Scientist: What surface does this nanobody cover on its target, a phage protein from Gammaproteobacteria?

The target sequence is MNKNLQKTADQLQQWLTAKGYEVRTSQICHTPLLAVTGPLPSEMKARAVLSRECLAGVVREVALVRFGGCVLHWRQ

The starting binder is QVQLQESGGGLVQAGSSLRLACAATGSNFSSYDLGWYRQAPGKQRGMVAIIYSDGSTKYADSVKGRFTISRDNAKNTVYLQMNSLKPEDTATYYCHADKLTIVGDDVDISSYWGQGTQVTVSS

Modelled complex:
């Protein structure tokens, strides 16, 4: 487990918030999760795992990006 | 290292235009995202406009259609053309530059702010 996970999560939240993204933070089993609304930034594209999710009949594209144990979840 | 110098602020009447400029010093400015932010007394600093390194732009809803951000990488300068100014645009305007660098599972975020330039719009 990366012992600077919260620092990385804080840095990314600050960066995304400054750029006008909506960012919600949480923790699951001591792992930071950033839920981001908006398009995937170009800096993240090479690192992203793209998929689709279906919740309550609604299909949407999602992107997941990891920085060690820190997870960003883009819902577009 | 990037250093930022704003210019072009002043006192103008409503309906007027102003053009802000921010000159950056550094060896490679083209890879940075650049932006304008503003802060009125008693309010939090808020995003006005961003121009990304790929040339795409983003605007706050309150300025769409009136303000235009642009960049000149050869001159290391970002501009904000402000048209149809309103008293509620009165604020200190700050230039901002940032760059995200990813190394393995770590990030490095370089973030620089200018000193600010005052824009005052009288009715």
């Amino acid at each position: 487990m990366n012992k600077n996970l919260q620092k990385t999560a804080d840095q990314l939240q600050q960066w995304l918030t400054a750029k006008g993204y909506e960012v919600r933070t949480s923790q699951i089993c001591h792992t930071p999760l950033l839920a981001v609304t908006g398009p995937l930034p170009s800096e993240m594209k090479a690192r992203a795992v793209l998929s689709r999710e279906c919740l309550a009949g609604v299909v949407r594209e999602v992107a997941l990006v990891r920085f060690g144990g820190c997870v960003l979840h883009w819902r577009q | 290292q990037v250093q930022l110098q704003e210019s072009g602020g002043g006192l103008v009447q409503a309906g007027s235009s102003l053009r802000l400029a921010c000159a950056a010093t550094g060896s490679n400015f083209s890879s940075y995202d650049l932006g304008w932010y503003r802060q009125a007394p008693g309010k939090q600093r808020g995003m006005v406009a961003i121009i990304y390194s790929d040339g795409s732009t983003k605007y706050a809803d309150s300025v769409k259609g009136r303000f235009t951000i642009s960049r000149d990488n050869a001159k290391n300068t970002v501009y904000l053309q402000m048209n149809s100014l309103k008293p509620e645009d009165t604020a200190t305007y700050y230039c901002h530059a940032d760059k995200l660098t990813i190394v393995g599972d770590d990030v490095d975020i370089s973030s620089y702010w200018g000193q600010g330039t005052q824009v005052t719009v009288s009715s």

Colleague: It covers a helical face bearing W15 and K19, and a neighboring patch around F67 and R47. Numbering is sequential along each chain, not an antibody scheme. All structures and binding effects here are computed, with no experimental test. Each candidate is compared with the reference, the best design so far.

Scientist: I can only afford mutations that improve binding. Does V107T qualify?

Colleague: No, predicted binding goes down. The binder's V107, in CDR3, rests against target Q11, L12 and F67. Threonine leaves no reliable pose, perhaps because its hydroxyl suits that greasy spot poorly.

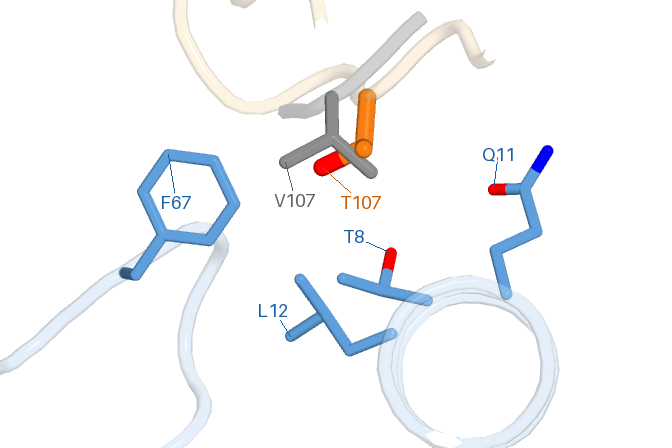
V107T near target T8, Q11, L12 and F67, with the old side chain gray, the new one orange and target residues blue. Here and below, any dashes link polar atoms that lie close in one sampled model; the text follows the consensus of the predictions, so the two can differ.

Scientist: Would you expect D105K to help engagement?

Colleague: No, it should hinder it. D105, in CDR3, forms a salt bridge with target R47, touches F67 and hydrogen-bonds to the G68 backbone. Lysine may be repelled by R47, and the modeled pose becomes uncertain.

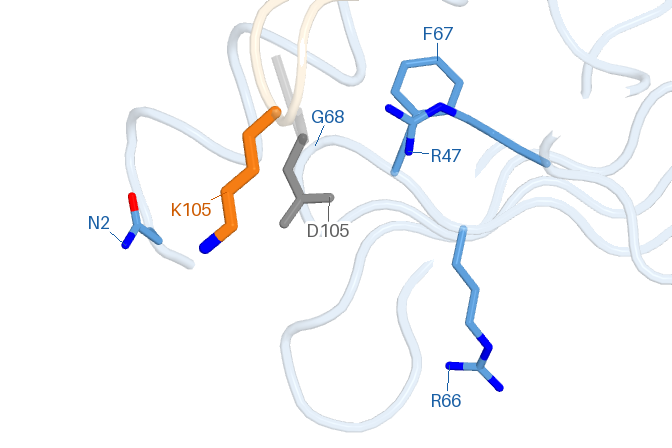
D105K near target R47, F67 and G68.

Scientist: Does I50L+L100F bind more or less avidly than the reference?

Colleague: Less avidly, by prediction. I50 in CDR2 contacts target K19, while L100 in CDR3 lies against W15 and E43. With no dependable pose, I can't blame either mutation alone.

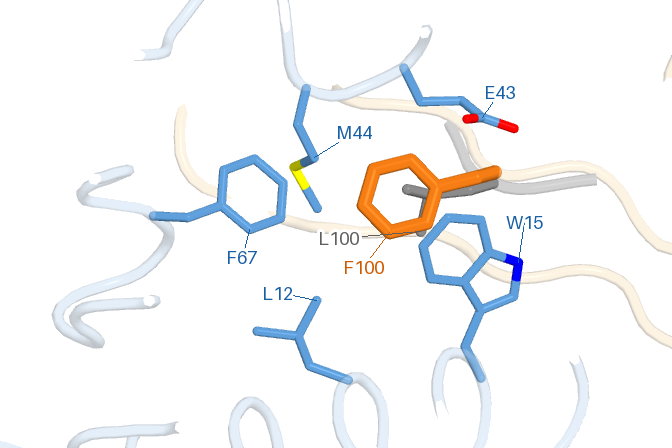
L100F near target W15, E43 and F67.

Scientist: What happens to binding with D98Q+L100Y?

Colleague: It likely falls. The binder's D98, in CDR3, hydrogen-bonds to target W15 and pairs with K19. Losing that charge or adding a ring at 100 could explain the unsettled pose.

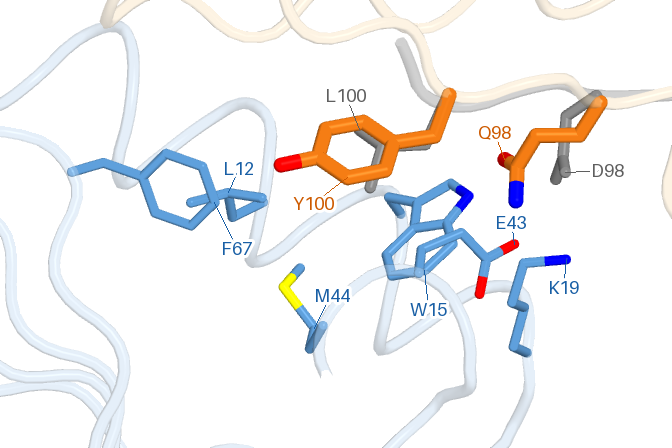
D98Q+L100Y laid onto the earlier design's pose, near target W15, K19 and E43.

Scientist: Is D105G worth the budget?

Colleague: No, computed binding drops, with no convincing pose. Glycine adds no repulsion, so simply losing aspartate's contacts with target R47 and G68 may be enough.

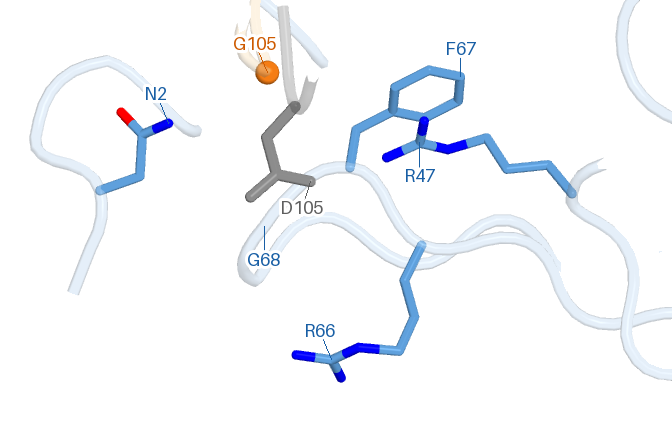
D105G laid onto the earlier design's pose, near target R47, F67 and G68.

Scientist: Should G104A help the binder engage?

Colleague: No, it should hinder it. The backbone of G104 in CDR3 hydrogen-bonds to target R47. Alanine leaves the placement in doubt, possibly by restricting how the loop bends.

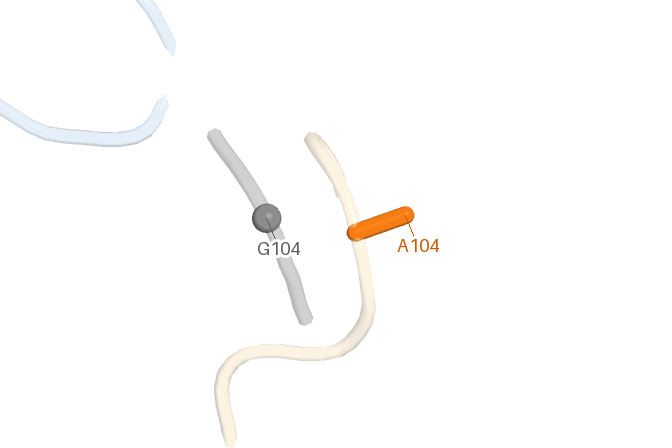
G104A, with no target residue close enough to be drawn.

Scientist: Is D105L more or less avid than the reference?

Colleague: Less, in the prediction, and its pose is unreliable. Leucine could cover target F67 but cannot pair with R47. All three replacements suggest that this starting pose depends on the acid.

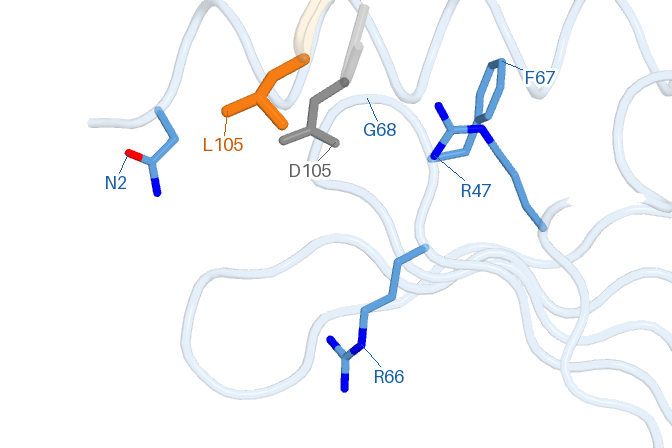
D105L near target R47, F67 and G68.

Scientist: What does Y52D+I109V do to binding?

Colleague: It likely stays put, so the reference stands. Y52 in CDR2 only grazes target K19, and aspartate makes no lasting contact. In CDR3, valine at 109 keeps isoleucine's contacts with target Q11 and W15.

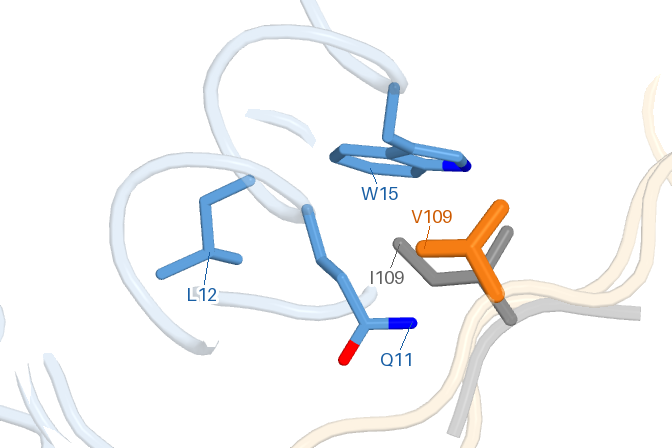
I109V near target Q11, L12 and W15.

Scientist: Does D98N+L100I earn a place in the budget?

Colleague: No, predicted binding declines, and no clear pose emerges. Asparagine keeps aspartate's size but cannot form its salt bridge with target K19. Isoleucine also changes the shape facing W15, so the cause is ambiguous.

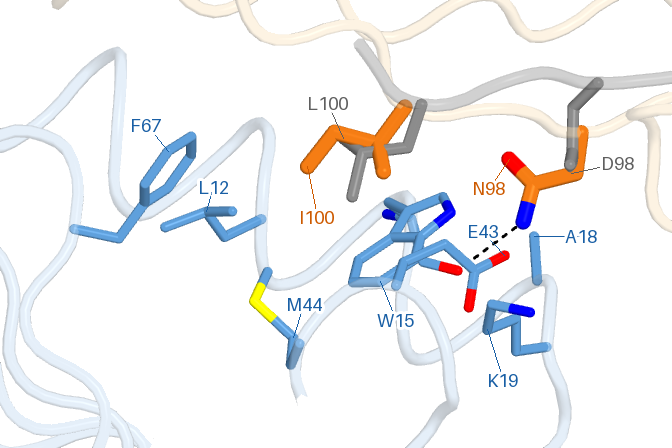
D98N+L100I near target W15, K19 and E43.

Scientist: Would you expect D33E+V107E to help?

Colleague: No, it should hamper engagement. D33 in CDR1 pairs with target K19 but sits near the like-charged E43. Lengthening it, or putting charge at 107 against target L12 and F67, might explain the doubtful pose.

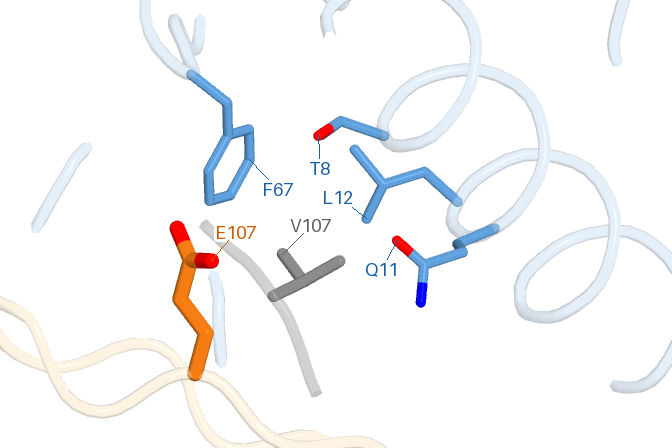
V107E laid onto the earlier design's pose, near target Q11, L12 and F67.

Scientist: How avidly does K58W+D98T bind beside the reference?

Colleague: Less avidly, as modeled, with no trustworthy pose. K58 in CDR2 hydrogen-bonds to the target backbone at K19 and G20. Tryptophan may not manage that, and threonine removes the charge at 98.

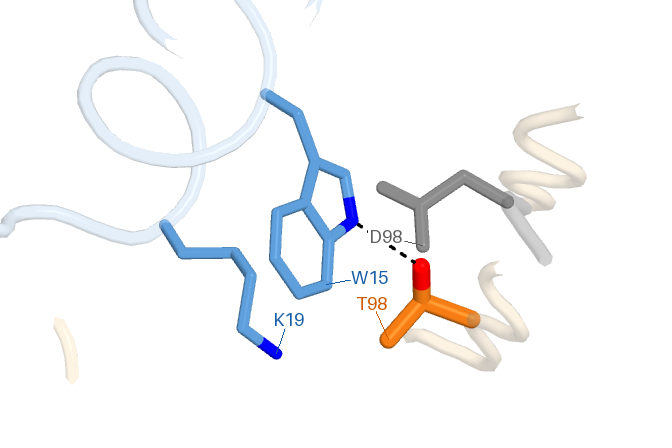
D98T near target W15 and K19.

Scientist: What happens with L100T+I102V?

Colleague: Binding likely goes down. The binder's L100 contacts target W15 and E43, and I102, also in CDR3, contacts F67. Trimming both may cost packing, though the pose is too uncertain to tell.

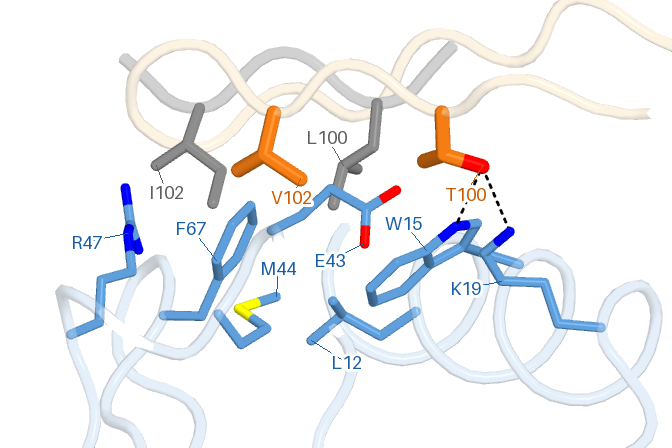
L100T+I102V near target W15, E43 and F67.

Scientist: Would I102E justify the expense?

Colleague: Yes, predicted binding rises greatly, making it the new reference. Glutamate keeps the contact with target F67 and adds a salt bridge to R47 and a hydrogen bond to the G68 backbone. It seems to take over the role D105 has in the starting design.

The pose shifts too. The binder's Y52 reaches target Y21 and P41, and framework M47 meets K19, while hydrogen bonds from binder Y37, K58 and G104 are lost.

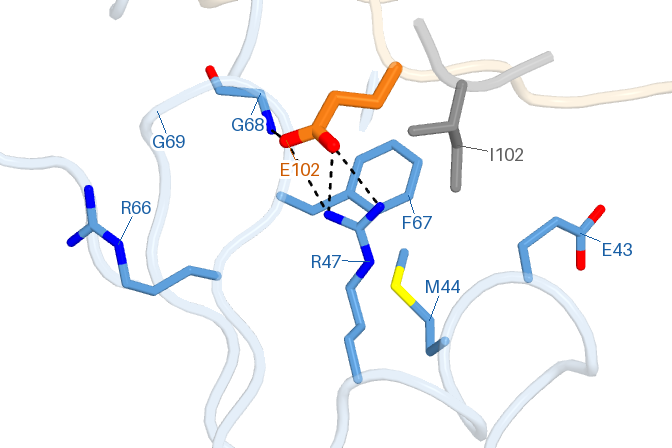
I102E near target R47, F67 and G68.

Scientist: Should Y52F+D54Y help engagement?

Colleague: Yes, it should, and this becomes the reference. In CDR2, position 52 gives up its hydrogen bond to target Y21 and lies along P39, L40 and P41. Position 54 trades a salt bridge with K45 for packing against L40 and K45 and a hydrogen bond to the L40 backbone. The binder's D33 also gains hydrogen bonds to target S42. Broader aromatic contact plausibly outweighs the lost polar bonds, though neither mutation is isolated.

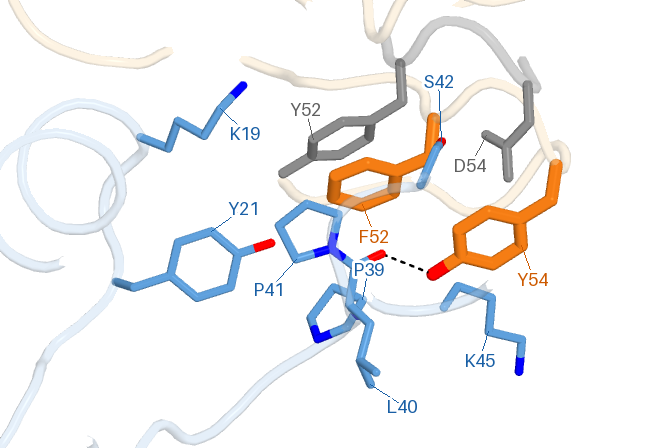
Y52F+D54Y near target P39, L40, P41, S42 and K45.

Scientist: Is E102I more or less avid than this reference?

Colleague: Far less, by prediction, so glutamate stays. Isoleucine touches target R47 and F67 but loses the salt bridge and the bond to G68. The pose shifts, with binder D33 leaving target S42 for K19. This suggests that E102 anchors the whole arrangement.

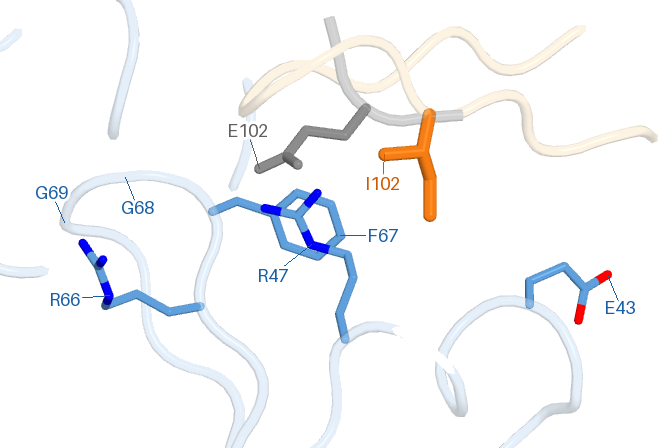
E102I near target R47, F67 and G68.

Scientist: What happens to binding with I109V alone?

Colleague: It likely holds steady. Either side chain rests on target W15, so the extra carbon seems to matter little. The reference keeps isoleucine.

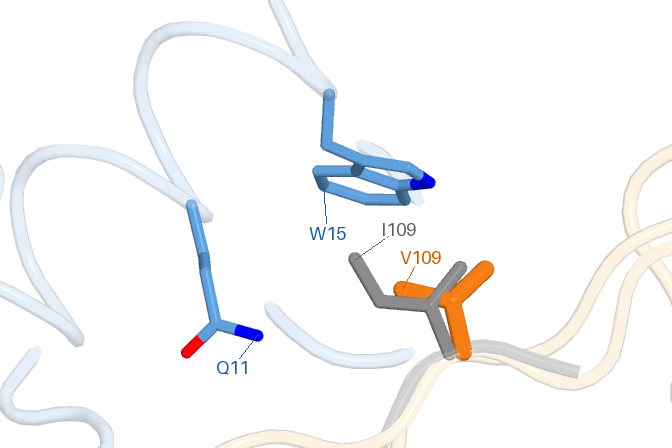
I109V near target Q11 and W15.

Scientist: Does L100A+D105P qualify for my budget?

Colleague: It does. Predicted binding goes up, and both mutations carry forward. Alanine keeps contact with target W15 and F67 but loses L12 and E43. D105, no longer paired with R47, touches target L5 and bonds through its backbone to T8, whereas proline only brushes T8 and G68.

Elsewhere, binder K58 gains a hydrogen bond to the target's G20 backbone, and the V107 backbone gains one to Q11. A smaller side chain and a stiffer loop may let the binder settle, but the contacts don't show which mutation matters.

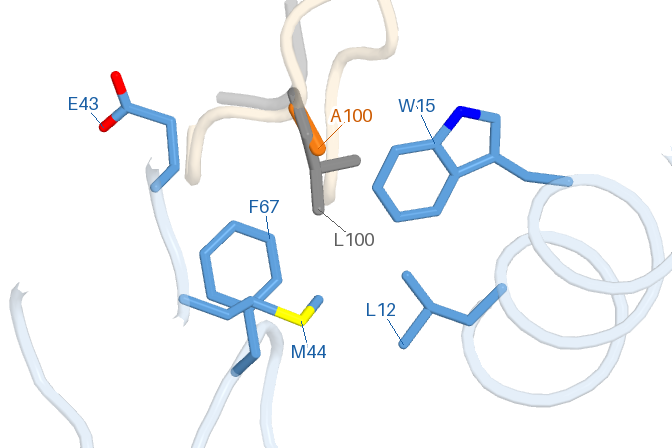
L100A near target L12, W15, E43 and F67.

Scientist: Which design is best overall?

Colleague: The one carrying Y52F+D54Y+L100A+I102E+D105P. It is predicted to bind far better than the start, with a confidently modeled interface.

Its sequence is QVQLQESGGGLVQAGSSLRLACAATGSNFSSYDLGWYRQAPGKQRGMVAIIFSYGSTKYADSVKGRFTISRDNAKNTVYLQMNSLKPEDTATYYCHADKATEVGPDVDISSYWGQGTQVTVSS

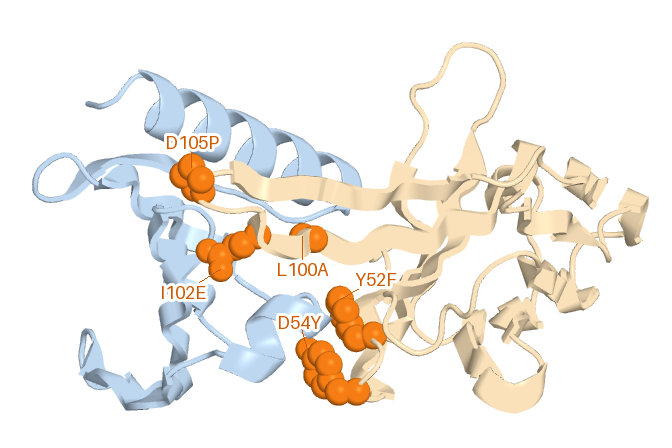
The whole final complex, with the target pale blue, the binder pale orange and side chains that differ from the start as orange spheres.

Scientist: So what does this target want from a binder?

Colleague: Above all, the predictions favor an acid reaching target R47 and the G68 backbone, best supplied by glutamate at binder position 102. They also favor aromatic residues at 52 and 54, together covering the target from P39 to K45.

Along the target's helix, the favored design keeps hydrophobic V107 against L12 and F67, isoleucine or valine at 109 against W15, and D98 against W15 and K19. Every replacement of D98 lowers predicted binding, although each comes with a second mutation.

Avoid removing the acid that pairs with R47 or making 107 polar, and be wary of rings at 100 or replacing G104, both tried only in the starting design. Those limits may depend on the pose: once E102 holds R47, the predictions favor proline at 105 together with alanine at 100.